Reading a Lysine-Framed Phenylalanine, One Mutation at a Time

A phenylalanine on a surface helix, with lysines close by on the helix and on a neighboring strand, gives this site its character: a greasy center in a positively charged frame. It belongs to an aminoglycoside N(6')-acetyltransferase from Francisellaceae, and the sequence used here may be one domain of the protein. Enzymes of this family acetylate aminoglycoside antibiotics, which can make bacteria resistant to them.

The binder is an 82-residue helical miniprotein. Both the structures and the outcomes described here were computed, and no assay has tested whether any of these designs binds.

Target sequence: MIKLEKFTESNISDLLSELEGYDIRFLYQFGGINCQFPLDYLQIKQTMDNKLNLLFNVVNDEGKSIGHCQIIRLDQVNKKASIGRLLIYEQYRAKGFGKLMIKKLLEFAKSIGLKNITLRVFDFNSSAIKCYETIGFEKTIEEYIDIPSLKEKWKIISMEIEI
Starting binder sequence: SSYEKYAEEAKNRGDLSDKEYFVLLNAASSAYLKEFGLDKSSVSKKNKILFIKHIFDVDDESLKYYDENYDEIIEEFKEKFN

This is the structural model for those sequences.
């Protein structure tokens, strides 16, 4: 069992510590193309202070922080938002918590009146795409994004679900 | 929130009626949304039930009381918490 709590300043160190263990390719997936690496306290704080972003700390039955997730680009007028920065900390993976986290996040979104949720995922993350499809997300748009620091083009897939 | 945790512990001790328990859970949900800058007053009865069920992990049997006594619970919530 997991719960979503509001992500607070006391949670930043756990998130940053987890992120130090990842390579730059993961960090682009997590933080997006607009982040400066390494991610730091100030960048996380600025994300928290944006009123269109709802940041969550994911906790287990023992109250331990085991992950992070966000609702972003909240649009209460059109009853839609995106989800992103979905992360289960490495030591807690492969136990089904990722799927549970996304389901709980969708239930929160529904409970505040949202009706359409989108996400973006890179095409090479096939396990995540299958997980999202199992939950009920459907692919919509594919596009290529330049990753200048790596001199690569990555294909990103937009997916959506009606809730 | 502190209201949710207090409510669960007090309920397990037998210190709260069902009405008192759900008034506190309604307050806990309001506080939770307020931390995000969201206003609970625009949330429908159905969505309040979904919140308590899935965010606070309250079972459907317990939620029958909330559903059946919603108006009384909301009225007492407004009296105590405005």

The central phenylalanine is the target's F108. Around it lie the target's K104, E107, K110, S111 and I112, along with a strand carrying K3, L4 and K6, and the nearby L54 and F56. In the starting model, the binder covers this patch mainly with helices 2 and 3. Its Y32, L33, F51 and I55 all rest against F108, while F36 reaches L54, F56 and K6. Around the rim, the binder's E4 pairs with K3 and its D57 with K104. Each round below changed the current lead, which at first was the starting design.

1. Round 1 introduced two mutations, L33T in helix 2 and L38R in the loop that follows it. The variant was predicted to bind far more weakly, and the starting design stayed in the lead. L33 had rested on the target's F108 and L38 on its I112. With the changes in place, the model no longer settled on a reliable placement, so no new contacts can be read. A likely factor is that arginine puts a charge where the target offers the greasy side chain of I112.

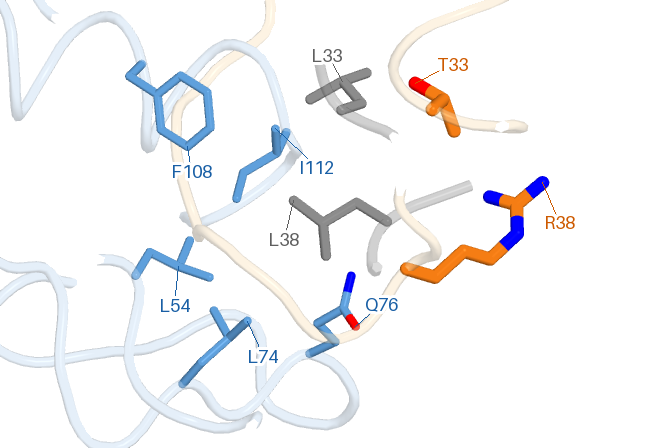
Close-up of L38R and L33T laid onto the earlier design's pose, with target residues L54, L74, Q76, F108 and I112; old side chains are gray, new ones orange and the target's blue. Each close-up shows one of several predicted models, with close polar atoms joined by dashes; some don't hold up in repeat predictions, and the text doesn't count them.

2. Round 2 paired E35Y in helix 2 with L50M in helix 3. Predicted affinity decreased sharply, and the lead did not change. E35 had lain along the target's K6, and L50 along its K110. Neither contact could be traced in the variant, whose docked position was uncertain. Tyrosine lacks glutamate's negative charge, which probably suited the positive K6, but the two mutations were not separated.

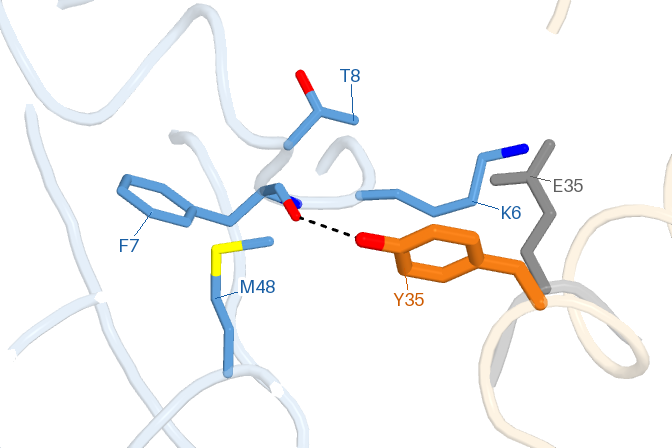
Close-up of E35Y, with target residues K6, F7, T8 and M48.

3. Round 3 changed two neighbors in helix 3, with the mutations L50E and F51T. The modelled interface deteriorated badly, so neither was kept. L50 had covered part of the target's K110, while F51 had pressed against F108 and S111. The model gave no dependable pose for the variant. Threonine is small and partly polar, so it probably offers F108 too little greasy surface. The effect of glutamate at position 50 cannot be judged separately.

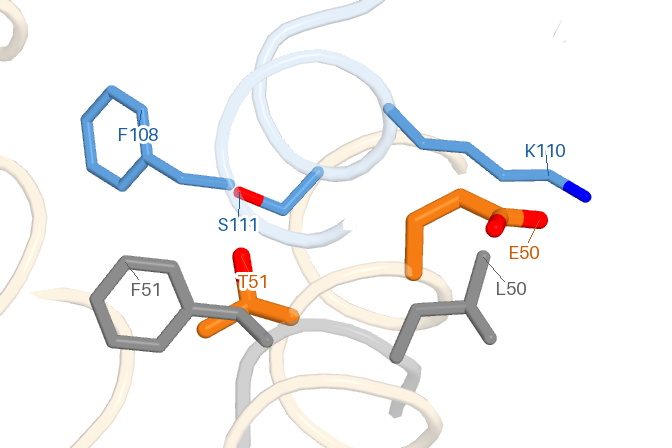
Close-up of L50E and F51T, with target residues F108, K110 and S111.

4. Round 4 combined L50S in helix 3 with D57G in the loop beyond it. This variant was predicted to bind more weakly, and the starting design remained the lead. S50 lost the contact with the target's K110 and only grazed E107. D57 had formed a salt bridge with K104 and touched M1, whereas G57 held no lasting contact with the target. Losing a negative charge beside a lysine is a plausible cost, though the serine may have contributed too.

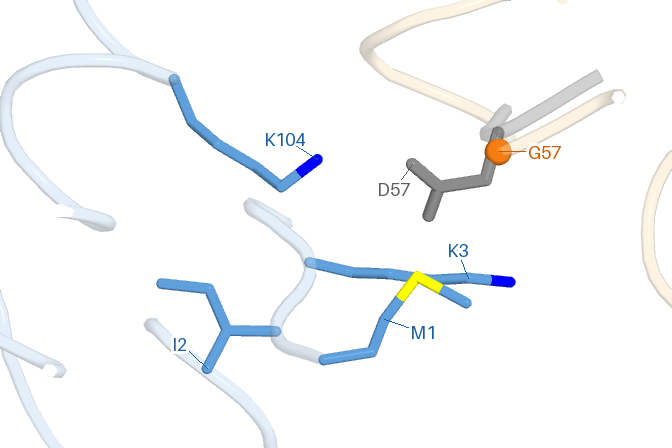
Close-up of D57G, with target residues M1, I2, K3 and K104.

5. Round 5 tried E4Q in helix 1 and F51I in helix 3. Predicted binding was greatly reduced, and both mutations were dropped. In the lead, E4 paired with the target's K3, and F51 sat against F108 and S111. The variant had no trustworthy pose in which to look for replacements. Glutamine removes the charge that faced K3, but isoleucine is still greasy, and the contacts alone do not explain so large a drop.

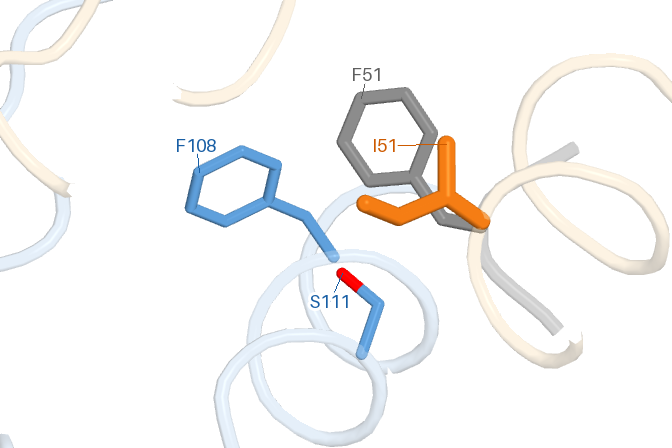
Close-up of F51I, with target residues F108 and S111.

6. Round 6 made the mutations E35S in helix 2 and I55F in helix 3. The variant was predicted to bind more weakly, leaving the lead in place. That is striking, because several contacts grew. F55 touched the target's L4 and E107 as well as F108, and the binder's F36 also reached F108. S35 formed a hydrogen bond to K6 through its own backbone, but the glutamate side chain that had lain along K6 was gone. Losing that negative charge may have outweighed the gains, although the pair leaves this open.

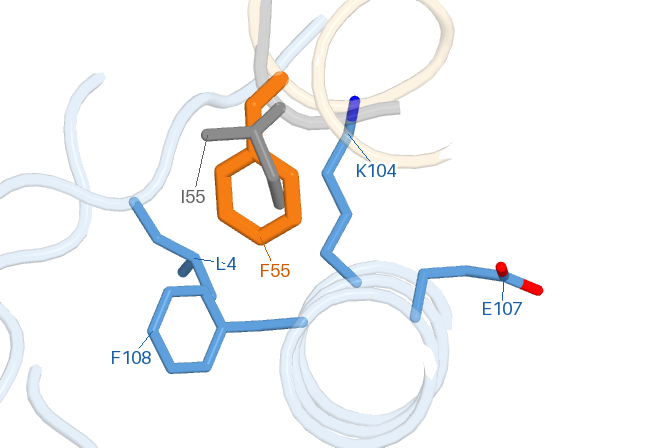
Close-up of I55F, with target residues L4, K104, E107 and F108.

7. Round 7 carried E4L in helix 1 and N26S in helix 2. Predicted affinity increased, and both mutations were carried into the new lead. On paper this looks odd: E4 gave up its salt bridge with the target's K3, and L4 made only slight contact with that lysine. Position 26 had no lasting contact with the target before or after. Elsewhere, the binder's S41 gained a hydrogen bond to the target's Q76. These contacts do not clearly account for the improvement, and the two mutations cannot be told apart.

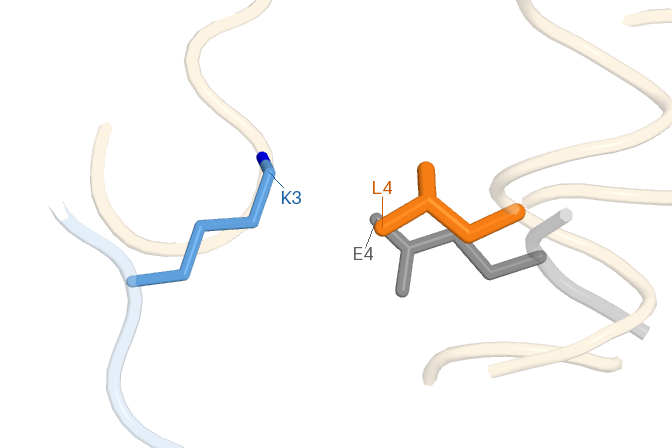
Close-up of E4L, with target residue K3.

8. Round 8 added L38I in the loop after helix 2 and F51L in helix 3. The modelled interface improved again, so both joined the lead. I38 still rested on the target's I112, and L51 still covered F108 and S111, so the direct contacts survived both swaps. Nearby, F36 gained contact with F108, and the backbone of E35 gained a hydrogen bond to K6. In exchange, L33 lost its firm contact with F108, and S41 lost its bond to Q76. The new contacts around F108 and K6 may explain the gain.

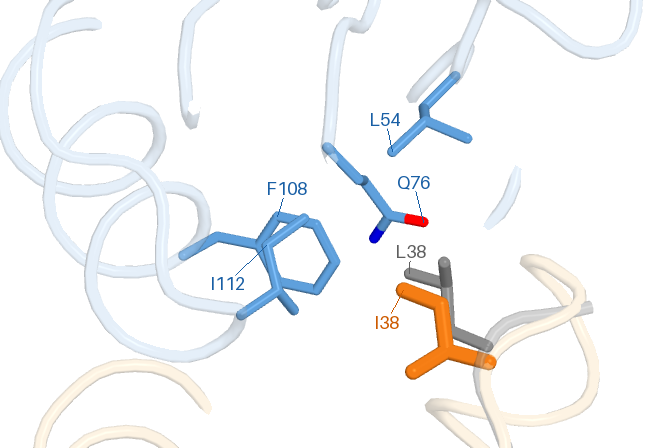
Close-up of L38I, with target residues L54, Q76, F108 and I112.

9. Round 9 tested L33F in helix 2 together with I38K in the loop. The result was a variant predicted to bind far more weakly, and the lead stood. L33 now made only light contact with the target's F108 and I112, while I38 sat squarely on I112. The variant's placement was too uncertain to show what replaced them. Lysine brings a charge to a greasy contact, a likely drawback, but the larger phenylalanine was changed at the same time.

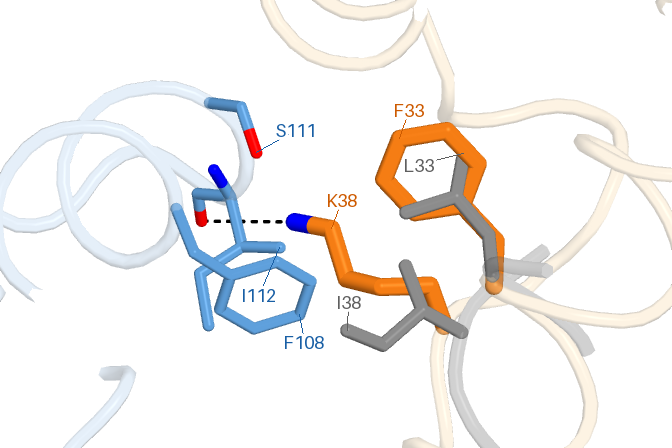
Close-up of I38K and L33F, with target residues F108, S111 and I112.

10. Round 10 brought in E8K in helix 1 and D57E in the loop after helix 3. Predicted binding was much reduced, and neither mutation was kept. E57 held on to the target's M1 and K104 but lost the salt bridge that D57 had also made with K3. E8 had brushed against K3, and K8 had no stable contact there. L51 also let go of F108. A lysine introduced near K3 would be expected to repel it, which may have added to the loss.

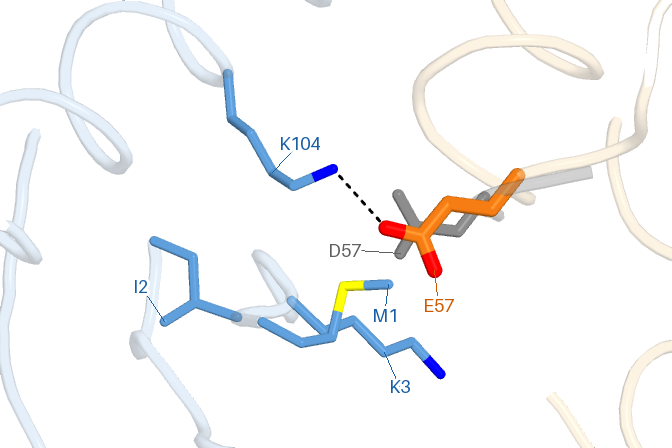
Close-up of D57E, with target residues M1, I2, K3 and K104.

11. Round 11 paired E35V in helix 2 with N47D in helix 3. Predicted affinity fell steeply, and the lead was unchanged. E35 had met the target's K6 through both its side chain and a backbone hydrogen bond, and N47 had rested on S111. No reliable pose emerged for the variant. Valine has no negative charge to offer K6, which probably hurt. Nothing in the contacts shows what the aspartate did.

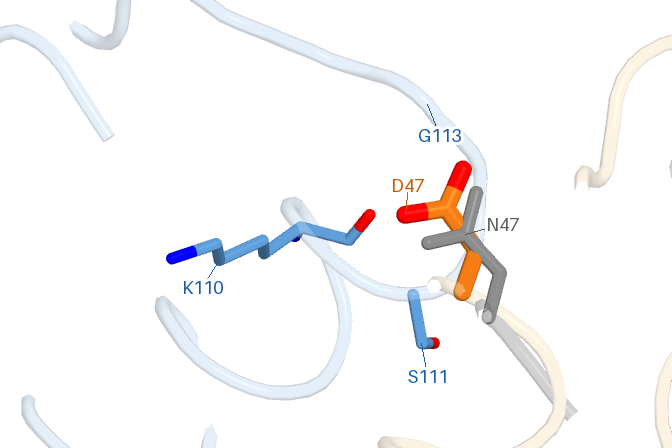
Close-up of N47D, with target residues K110, S111 and G113.

12. Round 12 made three mutations, K5E in helix 1, Y32F in helix 2 and L50I in helix 3. The variant was predicted to bind more tightly, and all three entered the lead. F32 lost the hydrogen bond that Y32's side chain had made to the backbone of the target's L4, but it kept its place against F108. I50 touched E107 and S111 as well as K110. Position 5 had no lasting contact with the target, and D57 lost its touch on M1. The broader contact from I50 may have helped, but the three effects cannot be separated.

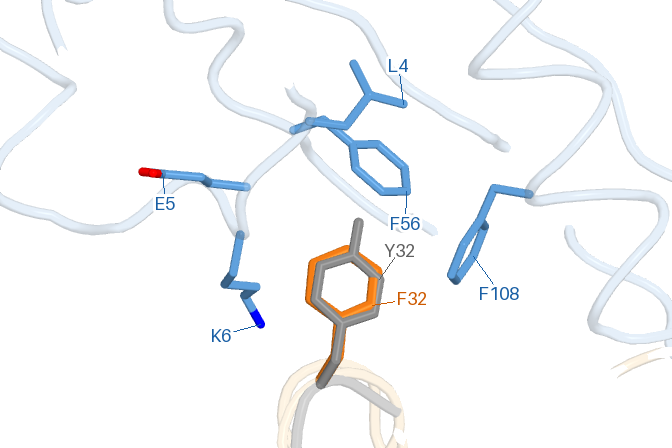
Close-up of Y32F, with target residues L4, E5, K6, F56 and F108.

13. Round 13 combined Y21R and F22M, both in helix 2, with I38L in the loop. Predicted binding was essentially unchanged, so the lead was kept as it was. L38 sat on the target's I112 just as I38 had, while positions 21 and 22 had no steady contact with the target in either version. The binder's Y3 gained contact with K6, including a hydrogen bond to its backbone, but the binder's K11 came close to the target's K3. Those like charges may have offset the gain.

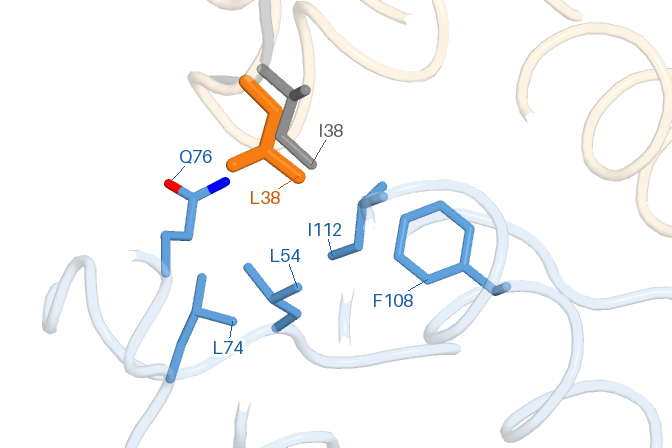
Close-up of I38L, with target residues L54, L74, Q76, F108 and I112.

14. Round 14 put I38L together with H54G in helix 3. This time the variant was predicted to bind more weakly, and the lead held. L38 touched both F108 and I112 on the target. G54 kept the backbone hydrogen bond to K104 but, having no side chain, lost the contact with E107. L51 also lost F108. Since I38L had made little difference in round 13, the glycine is the likelier cause.

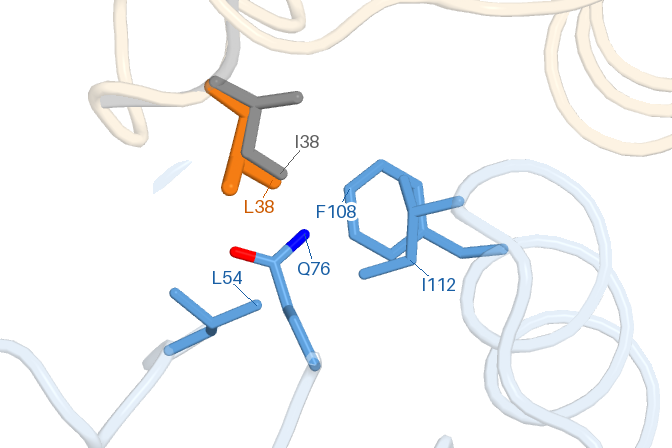
Close-up of I38L, with target residues L54, Q76, F108 and I112.

15. Round 15 tried I38L again, now with E79K in helix 4. Predicted affinity stayed about the same, and the lead was not replaced. L38 once more reached both F108 and I112, while position 79 had no steady contact with the target before or after. Isoleucine and leucine are both greasy and similar in size, which probably makes them close to interchangeable here.

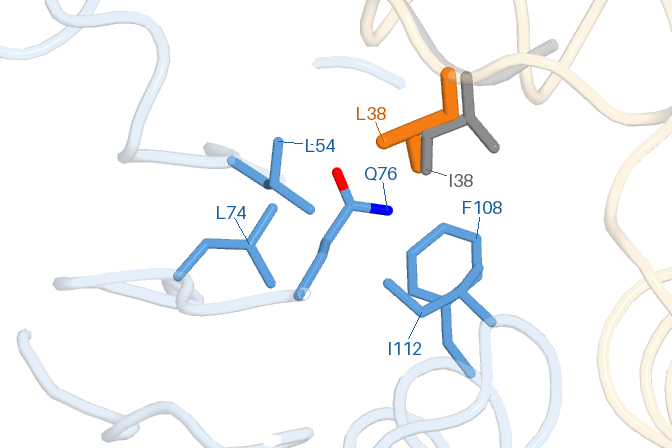
Close-up of I38L, with target residues L54, L74, Q76, F108 and I112.

16. Round 16 joined L33G in helix 2 and I38L in the loop with D57E in the loop after helix 3. The variant was predicted to bind far more weakly, so the lead remained. Its pose was not dependable enough to read contacts from. In the lead, L33 only lightly touched the target's F108 and I112, while D57 bridged K3 and K104. Because I38L had been nearly neutral in two earlier pairings, suspicion falls on the glycine, the longer acid or both.

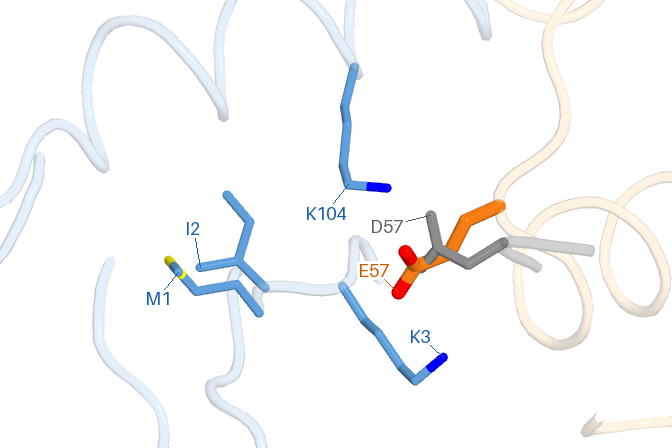
Close-up of D57E laid onto the earlier design's pose, with target residues M1, I2, K3 and K104.

The best design overall is therefore the lead from round 12, which carries E4L, K5E, N26S, Y32F, L38I, L50I and F51L. It is predicted to bind far more tightly than the starting design.

Best binder sequence: SSYLEYAEEAKNRGDLSDKEYFVLLSAASSAFLKEFGIDKSSVSKKNKIILIKHIFDVDDESLKYYDENYDEIIEEFKEKFN

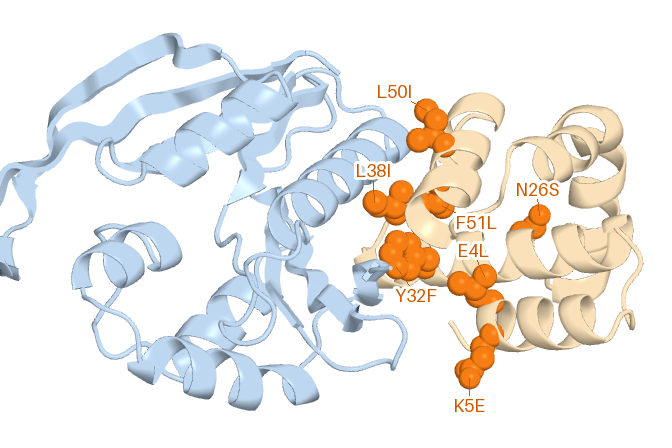
The whole final complex, with the target in pale blue, the binder in pale orange and the side chains that differ from the start as orange spheres.

What this target wants from a binder

The predictions favor a greasy core over the target's F108, built from the binder's F32, F36, L51 and I55. At position 51, leucine came with a gain, while threonine and isoleucine appeared in much weaker pairs. At 55, a larger phenylalanine added contacts without a predicted benefit, though E35S came with it.

Next to that core, position 38 should be greasy to suit I112. Isoleucine and leucine performed alike, while arginine and lysine both appeared in much weaker variants. Position 50 favors isoleucine, which spans E107, K110 and S111. Leucine 33 is best left alone: threonine, phenylalanine and glycine all accompanied large losses, though never as the only change.

Around the rim, the lysines favor acids. Keep E35 beside K6 and D57 between K3 and K104. Every replacement tried at either position came in a weaker variant, even glutamate at 57, although always with a partner. The benefit of an acid is not automatic, since E4 gave way to leucine in an improved pair. Keep H54 for its contact with E107, and N47 against S111, where aspartate was tried only in a much weaker pair.

The main things to avoid are charged side chains against I112, the loss of acids near K6 and K104, and new positive charges facing K3.